The binder covers a helical surface near the N-terminus of its target, an RNA polymerase protein from Bacteroidota. Aromatic and aliphatic side chains form a hydrophobic patch there, bordered by a glutamate-rich stretch and a lysine.

Target sequence: MEQKDDIYYIEKVKAGQTNYFSYIVERYQDIVFSIAMKVLKNREDAEEMAQESFIKAYKSLHTFKGTAKFSTWLYRITYNNCISEVRKRKMHFASTDDVQIADEAEEMNLDGIPEENRAQAIKAAMDKLPEDEYTLILLYYFEEQSIEEISKVTKLSESNTKVKLFRARKKLYTILNELMKDELYTIL

Starting binder sequence: MSNEALEKAVSKIIKSLKSLGPEKSKKLSSYVLRLAKKIKESDDMSDKESAEVFLAIVNRAIERMLR

Predicted structure:
């Protein structure tokens, strides 16, 4: 069975075949929820935001022109909704600590680790990242978004996106290395 | 304006949730009812659209929440 691209389903929905929207939700619900969960840090709030994001995407579908990836367009709606919610809840943001630049990233050899443990370690390391770094890694490496597309989602410049992505990658490798060491000790 | 199709879809989903025990049923039913409310408040959708959008979102979310 051949899986259709997003444009196929979107055009069906625009033509009145609304049941085709279920294929869009199926494809994107886990990512939309992951973004919302990471930004809002509360499962119930993330579920609410995922609902609102898909409803807004459906109602705004006529504004999607197909000049960019639908995924980029959807992730922007989701991220913007999440950020707006965070701003409403904060009584005006307390100052955040600056973050020390992590050590330079080293390539990590994962070949000797069973595939299931590797996937679990990567997920755990991703969960330790701050929300902006998590989102950059998710969009770039897992959702295969370009730097240009990510800059549109996050409203960062392309150069800032590159810098933050590089730093996020370095931090991820550091966390991953520590998790692998801890996992070996736990087994023993 | 009628919300008959949406209300039928909501009722069917809530009935199916009763087999999950009282805690899961209550939590998931609350999610379902909040989704339906958001869709009803979107007064620019027909009853058929509302029901189909509801089902598209709710079925995938229930699967995720039960994992």
């Amino acid at each position: 069975m051949e899986q259709k691209d997003d444009i196929y389903y979107i055009e069906k929905v625009k033509a009145g075949q609304t049941n085709y929207f279920s294929y869009i939700v199926e494809r994107y619900q886990d990512i939309v929820f992951s973004i919302a969960m990471k930004v809002l840090k509360n499962r119930e709030d993330a579920e609410e935001m995922a609902q609102e994001s898909f409803i807004k995407a459906y109602k705004s579908l006529h504004t999607f022109k197909g000049t960019a990836k639908f995924s980029t367009w959807l992730y922007r709606i989701t991220y913007n909704n999440c950020i707006s919610e965070v701003r409403k809840r904060k009584m005006h943001f307390a100052s955040t600590d600056d973050v020390q630049i992590a050590d330079e990233a080293e390539e990590m050899n994962l070949d000797g680790i069973p595939e299931e443990n590797r996937a679990q370690a990567i997920k755990a390391a991703m969960d330790k990242l701050p929300e902006d770094e998590y989102t950059l890694i998710l969009l770039y490496y897992f959702e295969e978004q370009s730097i240009e597309e990510i800059s549109k989602v996050t409203k960062l410049s392309e150069s800032n996106t590159k810098v933050k992505l590089f730093r996020a990658r370095k931090k991820l490798y550091t966390i991953l290395n520590e998790l692998m060491k801890d996992e070996l000790y736990t087994i023993l | 304006m009628s919300n008959e199709a949406l209300e039928k879809a909501v009722s069917k989903i809530i009935k199916s949730l009763k087999s999950l025990g009282p805690e899961k049923s209550k939590k998931l039913s609350s999610y379902v009812l909040r989704l339906a409310k958001k869709i009803k408040e979107s007064d620019d959708m027909s009853d058929k659209e509302s029901a189909e959008v509801f089902l598209a979102i709710v079925n995938r979310a229930i699967e995720r929440m039960l994992r």

All structures and effects on binding described here come from computational prediction, not from laboratory measurement.

The binder has 67 residues. Its second helix runs along target E47, E48, Q51, E52 and I55, and the following loop meets target Y58 and K59. Its third helix lies against target F54 and Y58 and reaches from T18 to F33. Each step modifies the template, meaning the best design so far.

## Step 1: R64G

Replacing R64 in the third helix with glycine leaves the design about level by the score. The arginine hydrogen-bonds to target Q29, rests against F33 and forms a salt bridge with E47. Glycine makes no lasting contact, and the binder sits differently, so the tie says little about what those interactions are worth in the original pose. The template keeps R64.

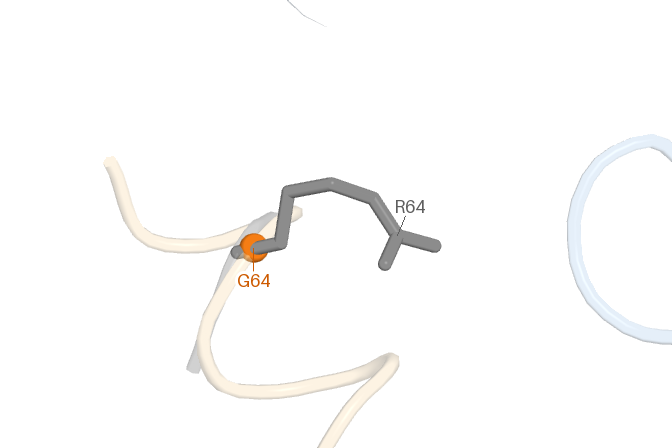
R64G, with the old binder overlaid on the new pose and no target residue near enough to draw; close-ups show old side chains in gray, new ones in orange and target residues in blue. Here and below, any dashes link polar atoms that lie close in one sampled model; a bond that most other predictions lack is treated as absent in the text.

## Step 2: S25A

S25A, in the second helix, gives a better predicted binder and is carried forward. Neither residue touches the target consistently, so contacts do not explain the gain. Alanine favors helices more than serine does and may steady the binder's fold.

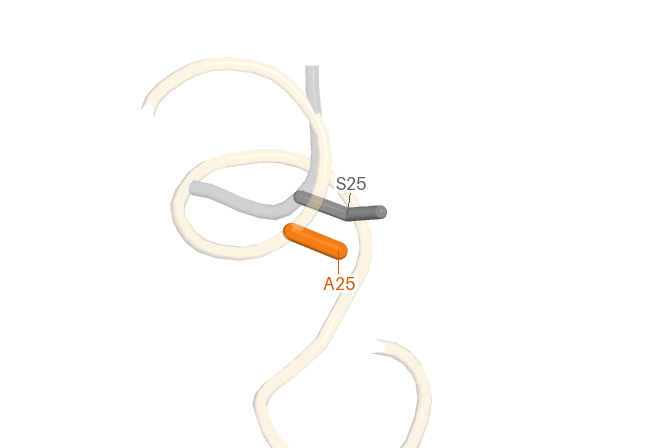
S25A, with no target residue close enough to show.

## Step 3: E52D and R60V

Together, the third-helix replacements E52D and R60V underperform badly in silico. In the template, E52 leans on target T18, while R60 lies against target V25 and E26, pairs with the charge of E26 and hydrogen-bonds through its backbone to Q29. The variant cannot be placed reliably. Both new side chains are shorter, and valine is uncharged and poorly suited to helices, but the loss cannot be assigned to either alone.

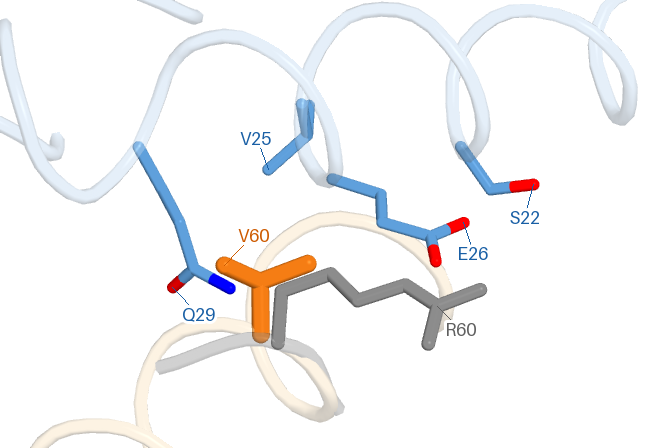
R60V, with the variant overlaid on the earlier pose beside target S22, V25, E26 and Q29.

## Step 4: Y31Q and I39W

With Y31Q and I39W in the second helix, the design is a far poorer predicted binder. The template's Y31 contacts target E47 and Q51, with a hydrogen bond from its backbone to Q51, and its I39 sits against target I55. No dependable pose emerges for the variant. Tryptophan may be too bulky beside I55, although the glutamine could also contribute.

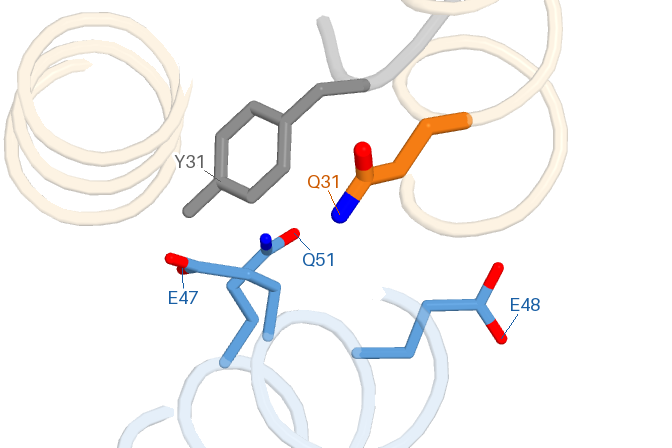
Y31Q beside target E47, E48 and Q51.

## Step 5: K38L

The K38L variant is far inferior by the score. From the second helix, lysine stretches across target E48, Q51, E52 and I55, forming a salt bridge with E48 and a hydrogen bond with Q51. Leucine can form neither bond, and the binder's placement becomes uncertain. This acidic stretch probably needs a positive partner.

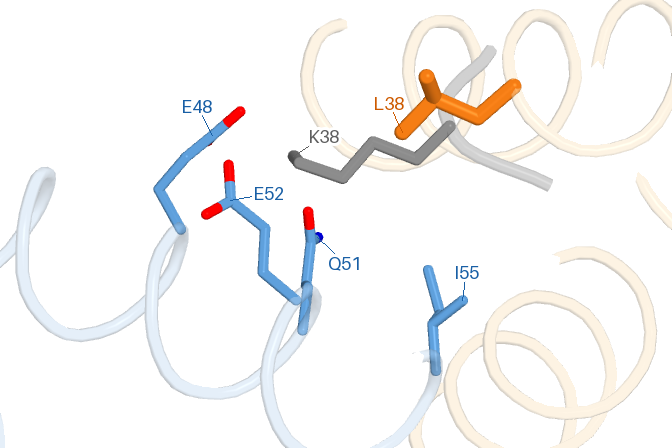
K38L, with the variant superimposed on the earlier pose near target E48, Q51, E52 and I55.

## Step 6: R60A

On its own, R60A underperforms by a wide margin in silico. The arginine's contacts with target V25, E26 and Q29 disappear, and the binder adopts another pose, with alanine against target F142, outside the original site. A side chain capable of polar interactions at position 60 may help hold the third helix in place.

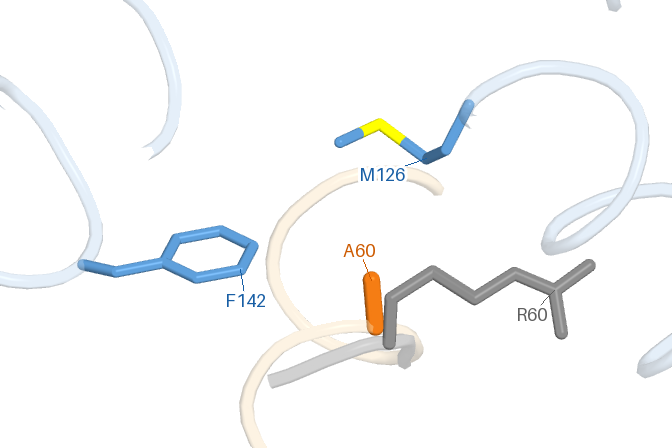
R60A, with the old binder overlaid on the new pose near target M126 and F142.

## Step 7: I57L

I57L, in the third helix, makes a poorer predicted binder. Isoleucine rests on target F54, whereas leucine, in a changed pose, meets target M126, Y141, F142 and L172. Since the two residues are similar in size and hydrophobicity, the fit at F54 likely depends on how the side chain branches.

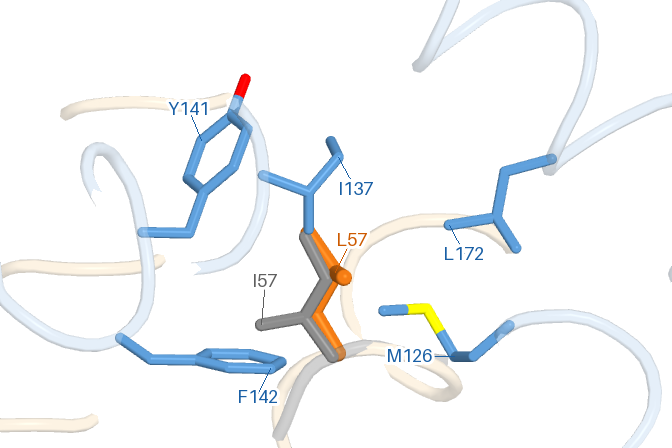
I57L, with the old binder superimposed on the new pose among target M126, I137, Y141, F142 and L172.

## Step 8: L35E

Exchanging L35 in the second helix for glutamate yields a design much inferior by the score. Leucine covers target Q51 and I55, while the variant finds no convincing pose. Glutamate would put a charge against hydrophobic I55 and close to acidic E48, both plausibly unfavorable.

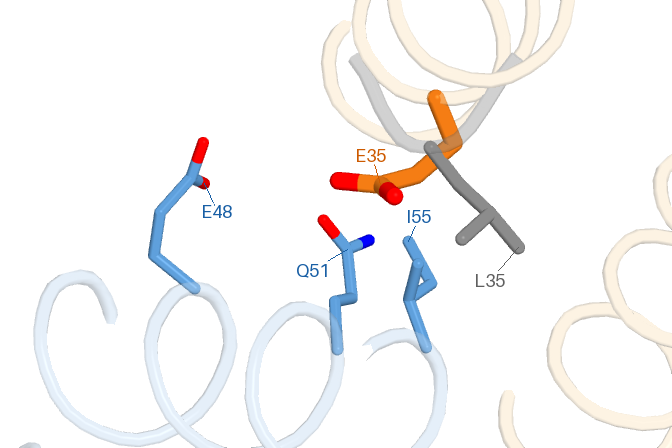
L35E, with the variant overlaid on the earlier pose beside target E48, Q51 and I55.

## Step 9: V58A

V58A outperforms the template in silico and joins S25A in it. This third-helix position has no persistent target contact before or after, so the interface offers no explanation. As in step 2, alanine's preference for helices may help.

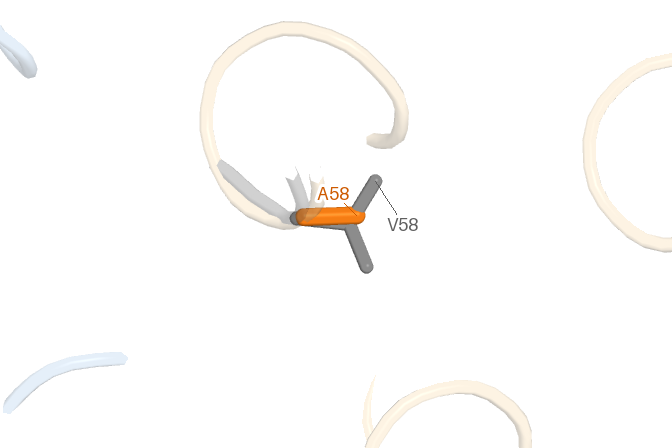
V58A, with no target residue within drawing distance.

## Step 10: D44T

The loop replacement D44T produces a much poorer predicted binder. Aspartate forms a salt bridge with target K59, whereas neutral threonine keeps no regular contact and the pose changes. The charge pair appears to anchor this end of the binder, though aspartate may also shape the loop.

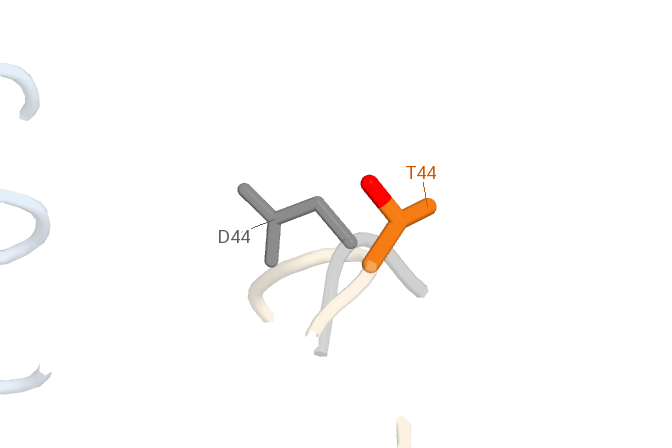
D44T, with the old binder overlaid on the new pose and no target residue close enough to appear.

## Step 11: R34H

R34H, in the second helix, is inferior by the score. Both side chains lie against target E48, but arginine's salt bridge gives way to a hydrogen bond from histidine. Histidine is mostly uncharged at neutral pH, which suggests that charge matters here beyond simple contact. The template keeps R34.

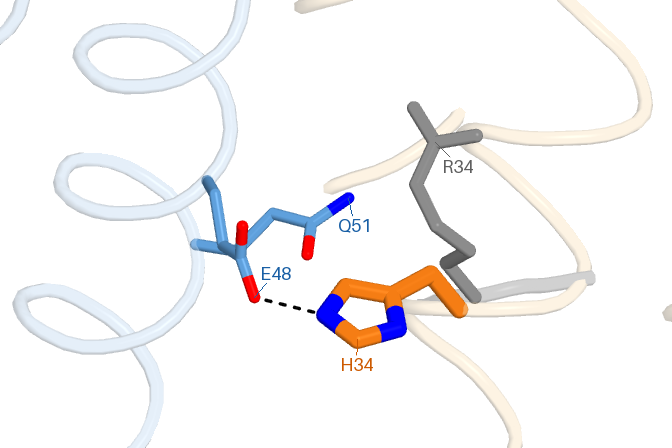
R34H beside target E48 and Q51.

## Step 12: Y31N and R60S

Combining Y31N with R60S gives a better predicted binder, and both enter the template. Binder N31 gives up tyrosine's packing against target E47 and Q51 and hydrogen-bonds to Q51 through its side chain. Binder S60 loses arginine's contacts with target V25 and E26, including the salt bridge, but its hydroxyl bonds to Q29.

Elsewhere, binder K27 gains a salt bridge with target E44, binder I57 reaches target I55, and binder R64 settles against target E47. Binder K38 loses its hydrogen bond to target Q51 and its contact with I55.

Neither replacement can be credited alone. Still, arginine at position 60 is dispensable in this setting, perhaps because serine supplies a polar group that alanine and valine lack.

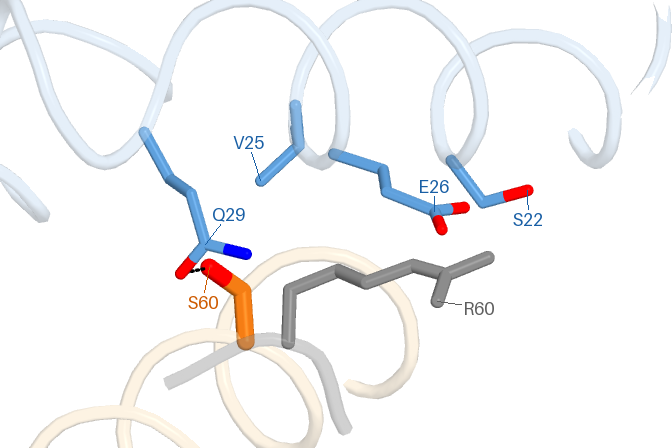
R60S beside target S22, V25, E26 and Q29.

## Step 13: E52Q

With E52Q, the design performs about the same in silico, and the template is unchanged. Glutamine still lies against target T18 and N19 but lacks glutamate's hydrogen bond to the N19 backbone. Neither that bond nor the negative charge seems essential when side-chain length is preserved.

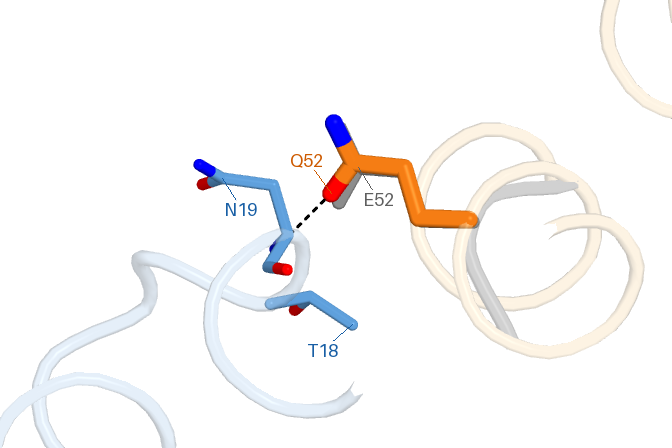
E52Q beside target T18 and N19.

## Step 14: K38R

K38R gives a comparable predicted binder and is not adopted. Lysine now forms salt bridges with target E48 and E52 and rests on the latter. Arginine keeps only the bridge to E48, and binder K27 loses its pairing with target E44. Set beside K38L, this suggests that positive charge matters more than the exact contacts.

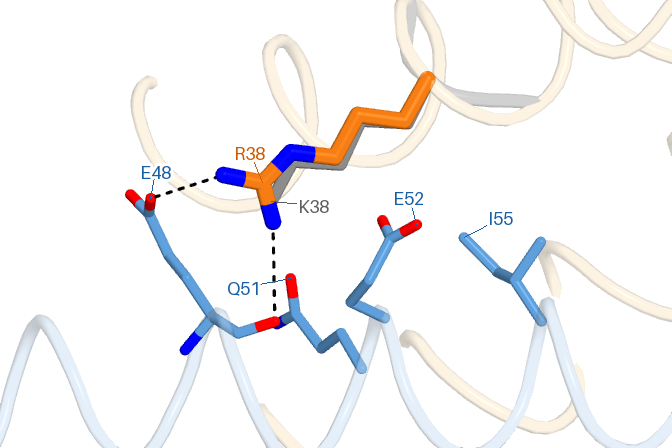
K38R among target E48, Q51, E52 and I55.

## Step 15: N31T

N31T roughly ties with the template by the score, so asparagine stays. Threonine only grazes target Q51, where asparagine makes a hydrogen bond. Meanwhile, binder K38 regains target I55, binder R64 bonds to the backbone of target Q29 and pairs with D30, and binder M65 leaves target E47. These gains and losses may offset each other.

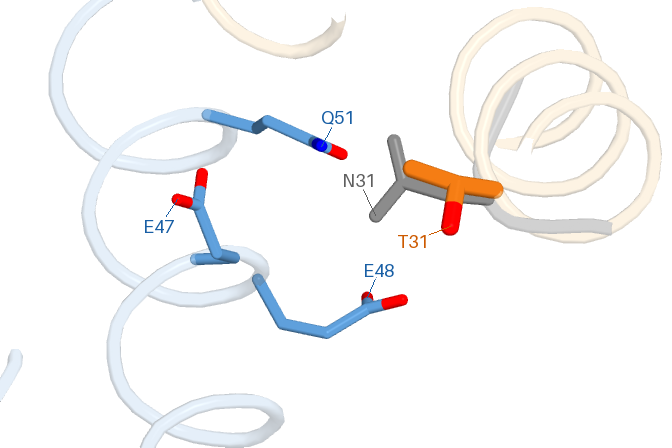
N31T beside target E47, E48 and Q51.

## What the target favors

The best design overall is the template from step 12, carrying S25A, Y31N, V58A and R60S. It is a far better predicted binder than the starting design, and its interface is modelled with confidence.

Final binder sequence: MSNEALEKAVSKIIKSLKSLGPEKAKKLSSNVLRLAKKIKESDDMSDKESAEVFLAIANSAIERMLR

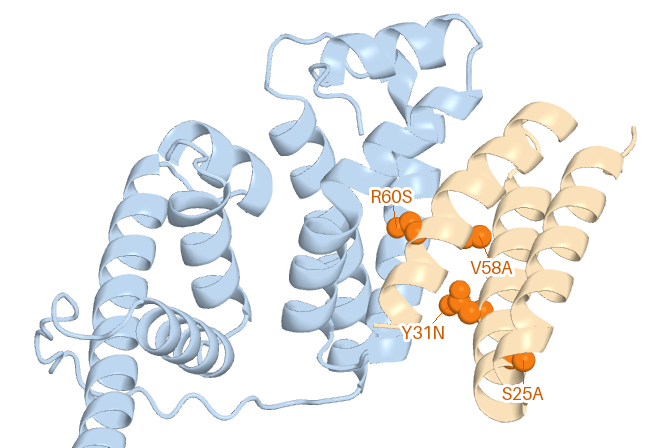
The final complex, with the target in pale blue, the binder in pale orange and side chains that differ from the start as orange spheres.

The predictions favor a closely fitted hydrophobic center, with binder L35 and I57 against target Q51, F54 and I55. Binder I39 adds to this at target I55, and binder M45, E49 and V53 surround target Y58, though none of these is tested alone. Around the center, complementary charges are preferred: arginine at binder position 34 and lysine or arginine at 38 facing target E48, and aspartate at 44 facing target K59.

Small polar residues suit binder positions 31 and 60 when present together, near target Q51 and Q29 respectively. Binder position 52 accepts glutamate or glutamine, and alanine is favored away from the interface at 25 and 58.

The predictions argue against removing the charges at binder positions 34, 38 and 44, and against glutamate at 35, leucine at 57 or alanine at 60. They also disfavor E52D with R60V and Y31Q with I39W, without showing which member of each pair is responsible.